Scientist: How does a binder cover a surface where charged helices adjoin a loop of aromatic and aliphatic side chains? That is the problem facing a three-helix minibinder on this DUF2247 family protein.

Target: MKLQPTPAQAMALLASGMLDVEAFPDIAAQWLADGMDSENLRMLAGADNEDPNDIRDLWTSTLKDLELQPIPLEERWPLIWAYELATWKAGERTKGQVLRDAVRYLREVEYEDRDADEAYDLWQLWDELSSNYYLPLRTDAEIWADVERYLHSFD

Starting binder: MTPQRRRDLKFGIKVAKYHIGKIKFALDVYEGRIKGEVPSKLYELLKRAAKEGKAEEYIPRVKVALKEFKELLEALQKILKEEEQ

Here is the predicted structure of the unmutated complex.
Amino acid sequence: MKLQPTPAQAMALLASGMLDVEAFPDIAAQWLADGMDSENLRMLAGADNEDPNDIRDLWTSTLKDLELQPIPLEERWPLIWAYELATWKAGERTKGQVLRDAVRYLREVEYEDRDADEAYDLWQLWDELSSNYYLPLRTDAEIWADVERYLHSFD
Amino acid sequence: MTPQRRRDLKFGIKVAKYHIGKIKFALDVYEGRIKGEVPSKLYELLKRAAKEGKAEEYIPRVKVALKEFKELLEALQKILKEEEQ
């Protein structure tokens, strides 16, 4: 069973462009299993492989049913980071996926979240990897070892 | 031009400027123009490469990349200016 984001984590991921419509049914199924309930939540949990516009409509209705609120920018990264770490620790997300997600977050918020320290730390490691073709300062293996060491520092 | 295309062009310009600045700093280190210590990991890695005798090998590669990023920056800036008119 794959870890799904909490409602707050899902709202932060969505607001930052990091949650695709294909993920909504499985999230809904987990929220049902966690004890949340509404007619739209039940319909959404069974809506895998439906038209994406229908899934988005059910998602919007579900958010209304559950009274979920938008997440302001300053609250998004801590929630996203908690989810990324949880899935990393569970073996469901690789160090490469965490690295790319940090870079994606910063791009999606146009680098306006200056307090997303872990995202910038990971971004610097990604920048080393992507720059090696013209500025080779250390091996890819050394950089990947630092990514893994960084993630383990949150154990 | 579409809002998405304008955002993409502006992002590309920012990326090109970032790499140009990083390359210029690397050349300053390798060519001896930085006289003090800089508290950054990039500086430490550049100094390590220089101490290992790699600066002479890397300077030509870095200069090629600088030229390429400058050409990219100029091209993107021209596109953005012409399409906003």

Colleague: All structures and binding changes here are computed, not measured. Each variant is compared with the parent, the best design so far. Residues numbered above 100 are the target's, and the rest are the binder's unless stated.

Scientist: Val62, on helix 3, grazes target Tyr134 and Leu135. What does Val62→Ala do?

Colleague: Predicted affinity is lower. Alanine only brushes Tyr134, and Ala26 loses Leu135. The smaller side chain probably underfills the space beside the target loop.

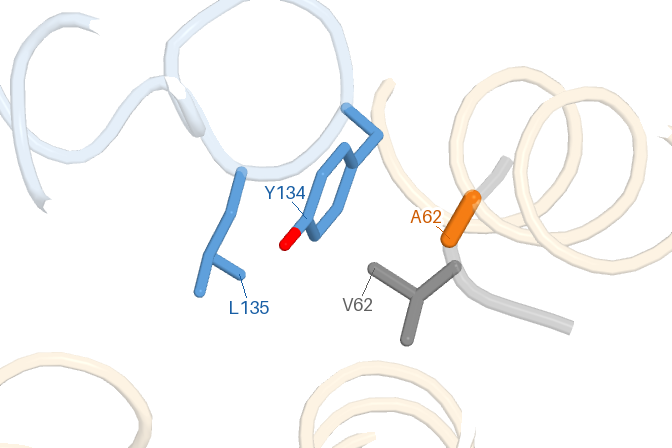
Val62→Ala beside target Tyr134 and Leu135, with the old side chain gray, the new orange and the target blue. Here and below, any dashes link polar atoms that lie close in one sampled model; some don't hold up in repeat predictions, and the text doesn't count them.

Scientist: What about Leu45→Val, Ala49→Ser and Phe69→Thr? Leu45 rests against Leu137 and Arg138, Ala49 skims Leu137, and Phe69 meets Tyr134.

Colleague: This variant is far less likely to bind, by the model. No reliable pose emerges. Lost hydrophobic surface is a plausible cause, though the edits cannot be separated.

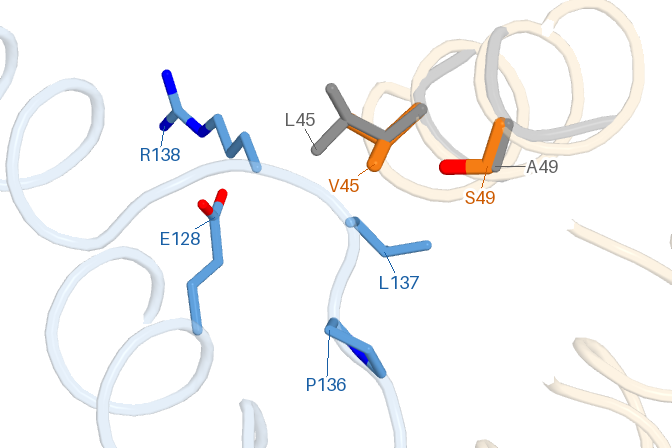
Leu45→Val and Ala49→Ser overlaid on the parent's pose, near target Leu137 and Arg138.

Scientist: Leu46, on helix 2, lies against Leu137. And Leu46→Ile?

Colleague: It underperforms in silico. Isoleucine still meets Leu137, so the contacts leave the loss unexplained.

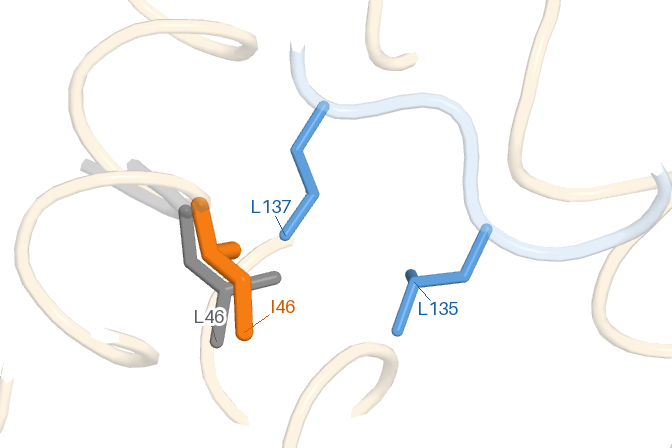
Leu46→Ile beside target Leu135 and Leu137.

Scientist: Take Arg7→Asn, Lys22→Leu and Ala65→Val. Arg7 grazes Glu110 and Ala65 contacts Tyr134, while Lys22 salt-bridges Asp127, hydrogen-bonds Ser131 and touches Leu135.

Colleague: The set is predicted to be strongly deleterious, leaving the binder's placement uncertain. Leucine cannot make lysine's polar bonds, and valine may crowd Tyr134.

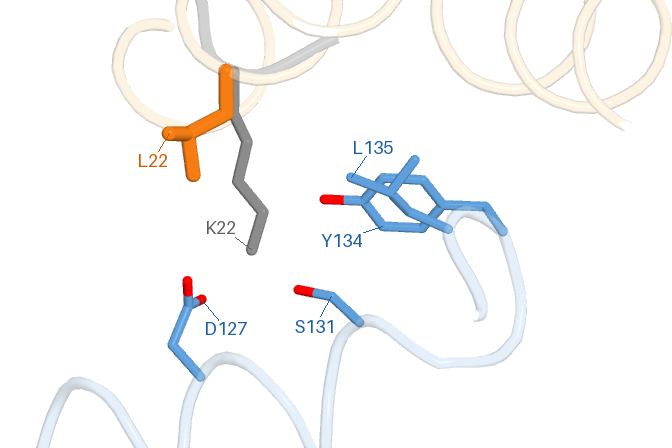
Lys22→Leu overlaid on the parent's pose, near target Asp127, Ser131 and Leu135.

Scientist: How do Leu42→Phe, Val62→Leu and Glu83→Leu fare? Leu42 only brushes Leu135 and Leu137, Val62 skims Tyr134 and Leu135, and Glu83 has no steady partner.

Colleague: Predicted affinity is higher, and this becomes the parent. Phe42 and Leu62 turn those glancing contacts into packing, and Leu46 and Tyr58 gain loop contacts. Lys22 and Ala26 lose Leu135, and Lys41 loses its Asp146 salt bridge, but fuller packing probably outweighs that.

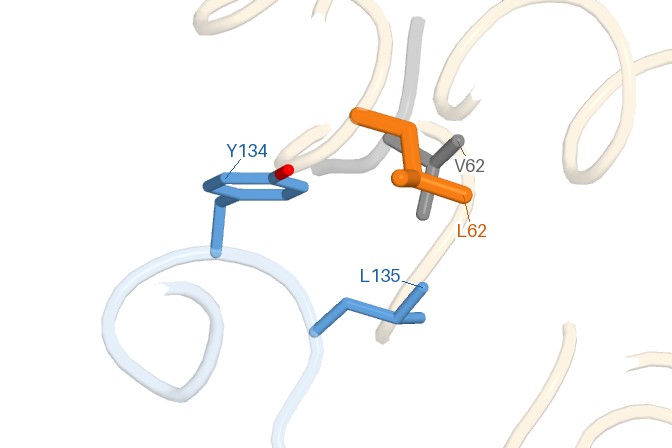
Val62→Leu beside target Tyr134 and Leu135.

Scientist: And Arg7→Tyr, Leu46→Phe and Leu62→Gln? Arg7 grazes Glu110, Leu46 covers Leu135 and Leu137, and Leu62 covers Tyr134 and Leu135.

Colleague: Predicted affinity is much lower, with no dependable pose. A polar amide or an oversized ring could disrupt the packing around Leu135.

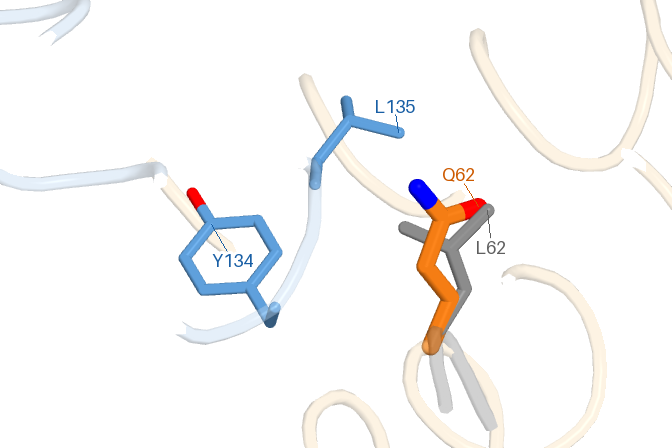
Leu62→Gln overlaid on the parent's pose, near target Tyr134 and Leu135.

Scientist: Consider Tyr30→Phe, Gly36→Tyr and Gln77→Glu. Tyr30, on helix 1, just reaches Leu137, and the others lack steady target contacts.

Colleague: The variant outperforms in silico, so all three edits carry forward. Phe30 settles against Leu135, while Tyr36 and Glu77 stay off the target. Dropping the hydroxyl may suit this nonpolar patch, but that edit is not isolated.

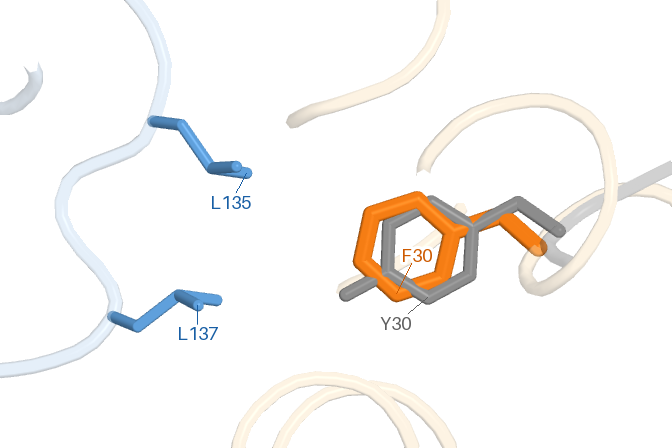
Tyr30→Phe beside target Leu135 and Leu137.

Scientist: Ala26 now skims Leu135, Phe30 leans on it, and Phe69 meets Tyr133 and Tyr134. What of Ala26→Tyr, Phe30→Ser and Phe69→Trp?

Colleague: Binding is far less likely, by the model, and the pose is unresolved. The larger rings may crowd the loop, while serine gives up nonpolar surface.

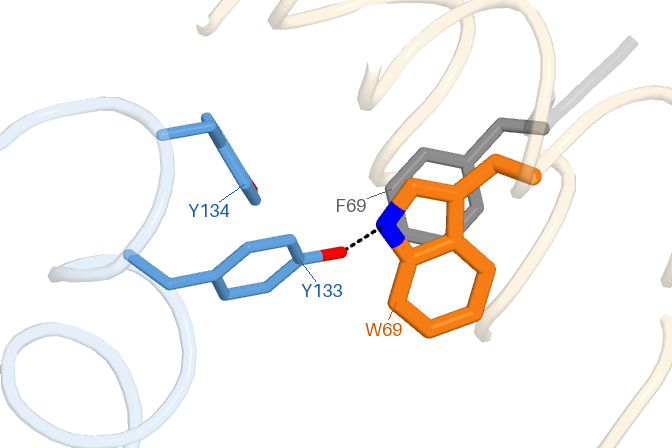
Phe69→Trp beside target Tyr133 and Tyr134.

Scientist: What about Leu62→Arg alone, where leucine sits against Tyr134 and Leu135?

Colleague: It is predicted to be strongly deleterious. No convincing complex forms, probably because burying a charge in this hydrophobic spot is costly.

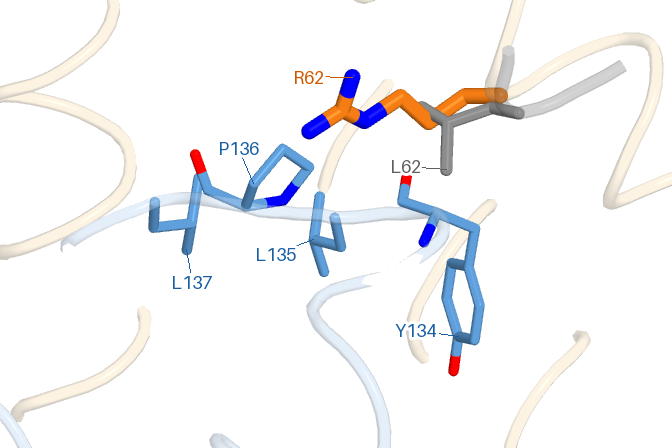
Leu62→Arg beside target Tyr134, Leu135, Pro136 and Leu137.

Scientist: And His19→Gln, Lys22→Asn and Leu62→Tyr? His19 hydrogen-bonds Tyr134, Lys22 engages Asp127 and Ser131, and Leu62 contacts Tyr134 and Leu135.

Colleague: The combination greatly underperforms in silico. The pose shifts: Gln19 hydrogen-bonds Asp127, Asn22 has no steady partner, and Tyr62 meets Leu135 and Pro136, bonding to the latter's backbone. The new bonds apparently cannot offset the lost salt bridge and rearranged packing.

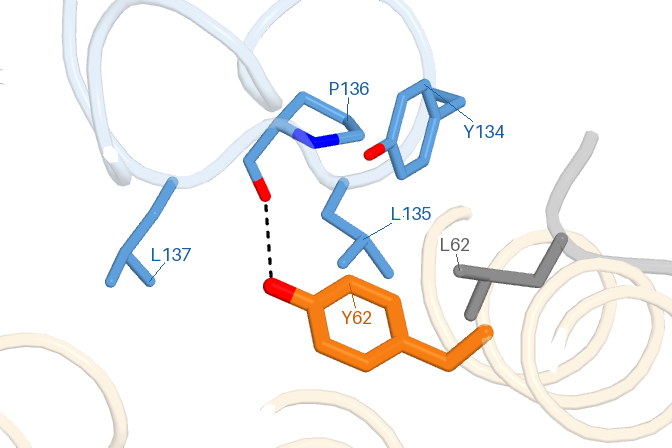
Leu62→Tyr beside target Tyr134, Leu135 and Pro136.

Scientist: On helix 1, take Tyr18→Trp, His19→Leu and Lys22→Phe. Tyr18 lies against Trp123 and hydrogen-bonds Asp127, and the other two make the polar bonds just described.

Colleague: Predicted affinity is far lower, and no trustworthy pose remains. Greasier side chains probably leave Asp127 and Ser131 short of polar partners.

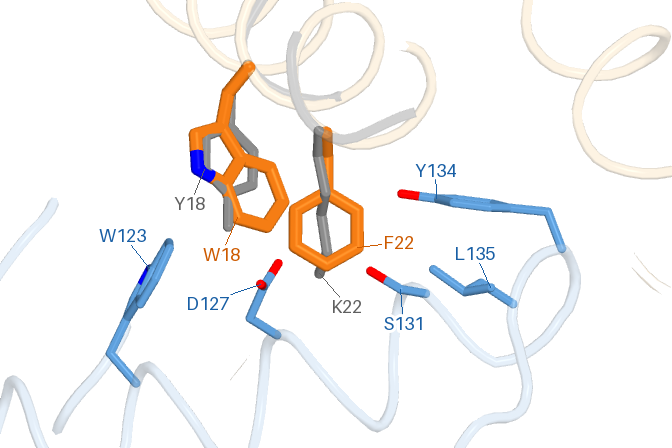
Tyr18→Trp and Lys22→Phe overlaid on the parent's pose, near target Trp123, Asp127 and Ser131.

Scientist: Lys41 pairs with Asp146 in this parent, close to like-charged Arg138. Leu45 contacts Leu137 and Arg138, and Phe69 touches Tyr133 and Tyr134. What do Lys41→Tyr, Leu45→Tyr and Phe69→Tyr do?

Colleague: They make binding much less likely, by the model. The binder shifts, with helix 1 reaching target Gly17 and Asp20. Tyr41 has no steady contact, Tyr45 meets Leu135 and Leu137, and Tyr69 keeps Tyr134. Phe42 and Leu46 lose Leu137, suggesting that added bulk displaces existing packing.

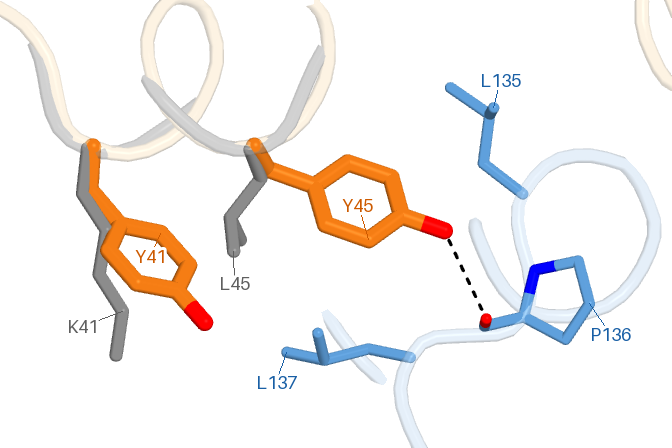
Leu45→Tyr and Lys41→Tyr near target Leu135 and Leu137, with the parent overlaid on the new pose.

Scientist: His19 hydrogen-bonds Tyr134. What happens with His19→Arg?

Colleague: Predicted affinity is much higher, making this the parent. Arg19 lies against Asp127 and forms a salt bridge with it. Along the helix, Arg6 now pairs with Glu110 and Arg7 with Glu108. These charge pairs probably outweigh losing Tyr18's hydrogen bond and the Leu135 contacts of Phe30 and Leu46.

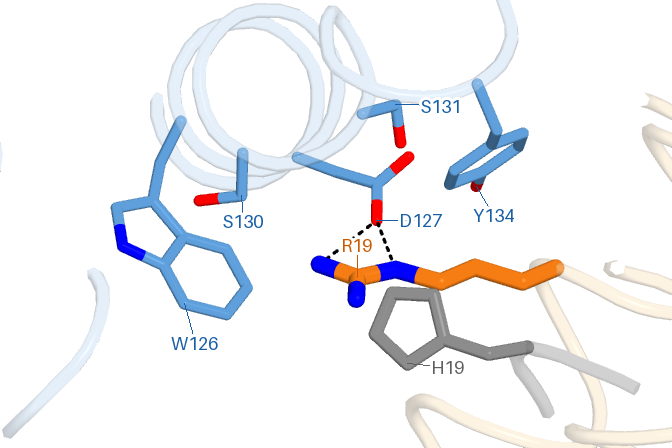
His19→Arg beside target Asp127 and Tyr134.

Scientist: And Arg19→His, Leu62→Ala and Leu83→Glu? Arg19 pairs with Asp127, Leu62 touches Leu135, and Leu83 is off the interface.

Colleague: Together they are predicted to be strongly deleterious. His19 returns to Tyr134, the Arg6 and Arg7 bridges vanish, and Ala62 merely grazes Tyr134. Both interface edits probably contribute, given the earlier single edits.

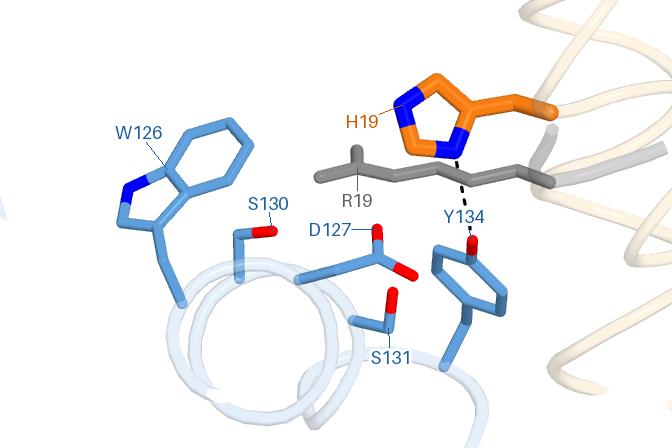
Arg19→His beside target Asp127 and Tyr134.

Scientist: Arg7, Asp8 and Lys10 form salt bridges with Glu108, Arg107 and Glu110, respectively. What about Arg7→Glu, Asp8→Ser and Lys10→Val?

Colleague: The set is predicted to be about neutral, and the parent stays. Glu7 sits against like-charged Glu108 and Glu110, Ser8 loses contact, and Val10 still touches Glu110. Perhaps these bridges add little because water competes for the charges.

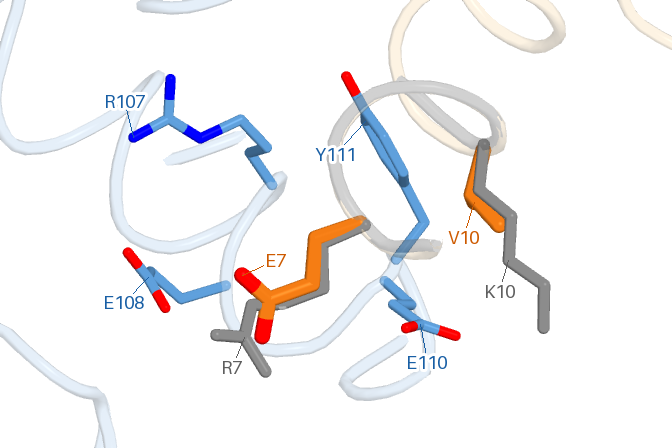
Arg7→Glu and Lys10→Val beside target Arg107, Glu108 and Glu110.

Scientist: How about Arg7→Asp, Leu46→Met and Phe69→Val? Arg7 contacts Glu108 and Glu110, Leu46 meets Leu137, and Phe69 meets Tyr134.

Colleague: This underperforms by a wide margin in silico. Asp7 lies near Glu110, which loses its bridges to Arg6 and Lys10. Met46 keeps Leu137, but Val69 no longer reaches the target. Since an acid at position 7 is tolerated in the previous variant, the missing ring is a reasonable suspect, though unproven.

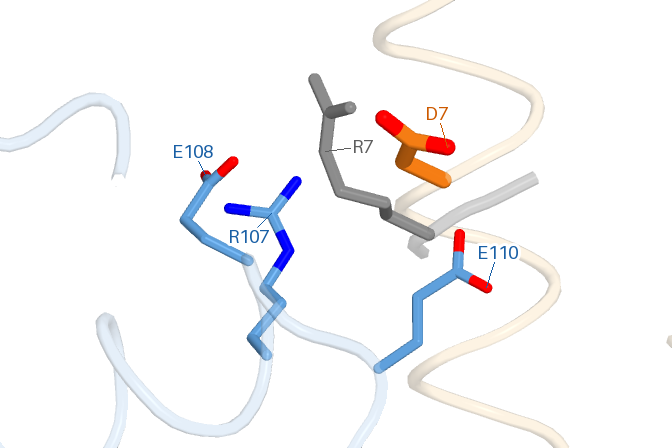
Arg7→Asp beside target Arg107, Glu108 and Glu110.

Scientist: Consider Pro3→Ala, Arg19→His and Pro60→Lys. Neither proline steadily touches the target, while Arg19 holds Asp127.

Colleague: Predicted affinity is lower. Ala3 and Lys60 find no partners, His19 again turns to Tyr134, and the Arg6 and Arg7 bridges go. Losing Arg19 is the likeliest cause.

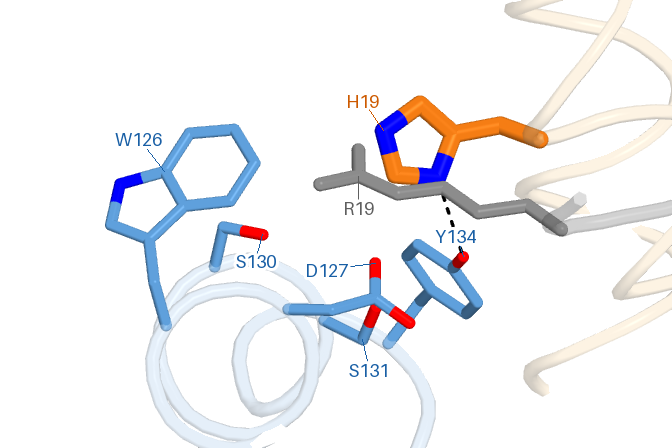
Arg19→His near target Asp127, Ser131 and Tyr134.

Scientist: And Arg19→Lys, Leu46→Met and Tyr58→Ile? Arg19 pairs with Asp127, Leu46 meets Leu137, and Tyr58 rests on Pro136 and hydrogen-bonds its backbone.

Colleague: The variant is much less likely to bind, by the model. Lys19 keeps the salt bridge and adds hydrogen bonds to Ser130 and Ser131. Met46 and Ile58 retain their packing partners, but the backbone bond and Arg6's bridge disappear. Those losses may matter, so lysine alone cannot be blamed.

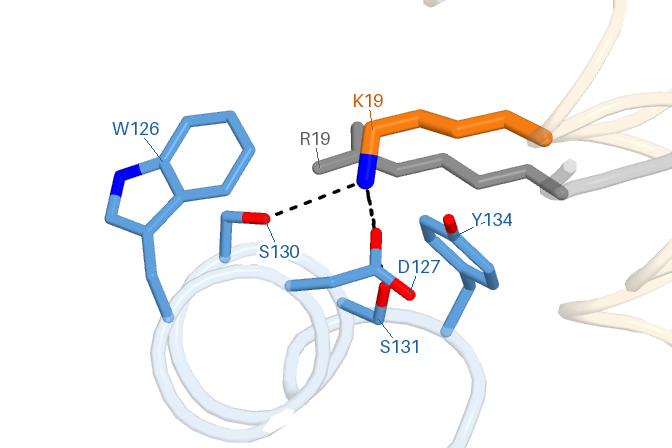
Arg19→Lys beside target Asp127, Ser130 and Ser131.

Scientist: What does Arg19→Leu do by itself, again replacing that partner of Asp127?

Colleague: Predicted affinity is far lower. Leu19 only skims Tyr134, Arg6 loses its bridge, and Arg7 stops packing against Glu108 and Glu110. This suggests that Arg19 helps position helix 1.

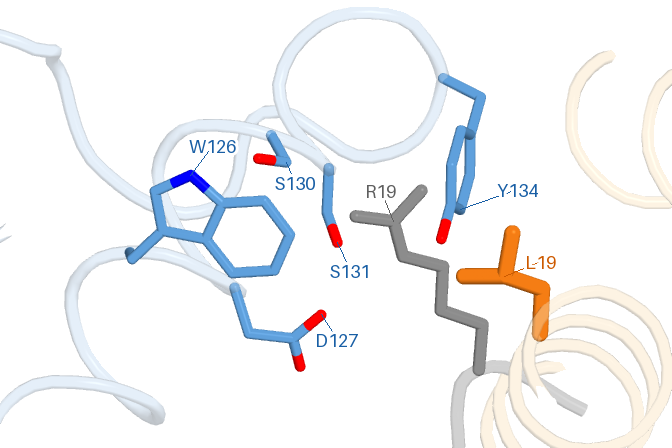
Arg19→Leu beside target Asp127 and Tyr134.

Scientist: Which design comes out best?

Colleague: The one carrying His19→Arg, Tyr30→Phe, Gly36→Tyr, Leu42→Phe, Val62→Leu, Gln77→Glu and Glu83→Leu. Its predicted affinity is far higher than the starting binder's, and its interface is confidently modelled.

Final binder: MTPQRRRDLKFGIKVAKYRIGKIKFALDVFEGRIKYEVPSKFYELLKRAAKEGKAEEYIPRLKVALKEFKELLEALEKILKELEQ

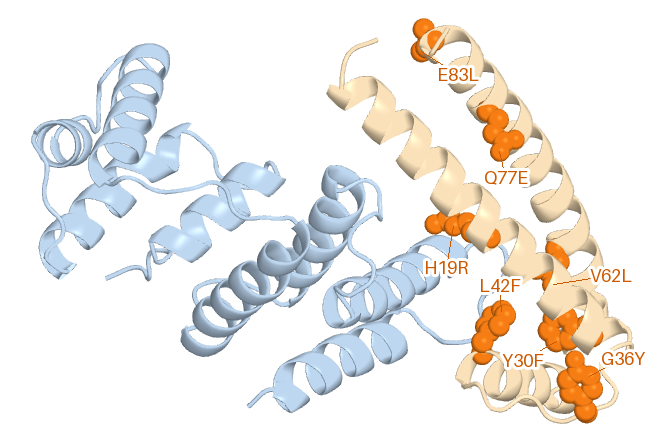
The final complex, with the target pale blue, the binder pale orange and side chains that differ from the start as orange spheres.

Scientist: So what does this target want from a binder?

Colleague: On helix 1, the predictions favor Arg19, the clearest single gain, alongside Lys22, both pairing with target Asp127. Phe11, Val15 and Tyr18 cover the patch around target Trp123 and Trp126, whereas the salt bridges from positions 7, 8 and 10 appear dispensable.

Around the target loop from Tyr134 to Leu137, they favor closely fitted hydrophobic side chains: Phe42, Leu45 and Leu46 on helix 2, and Tyr58, Leu62 and Phe69 on helix 3, though much of that evidence comes from combined edits. They disfavor a tiny or charged residue at 62, isoleucine at 46, nonpolar replacements facing Asp127, and combinations that strip or overfill the packing around the loop.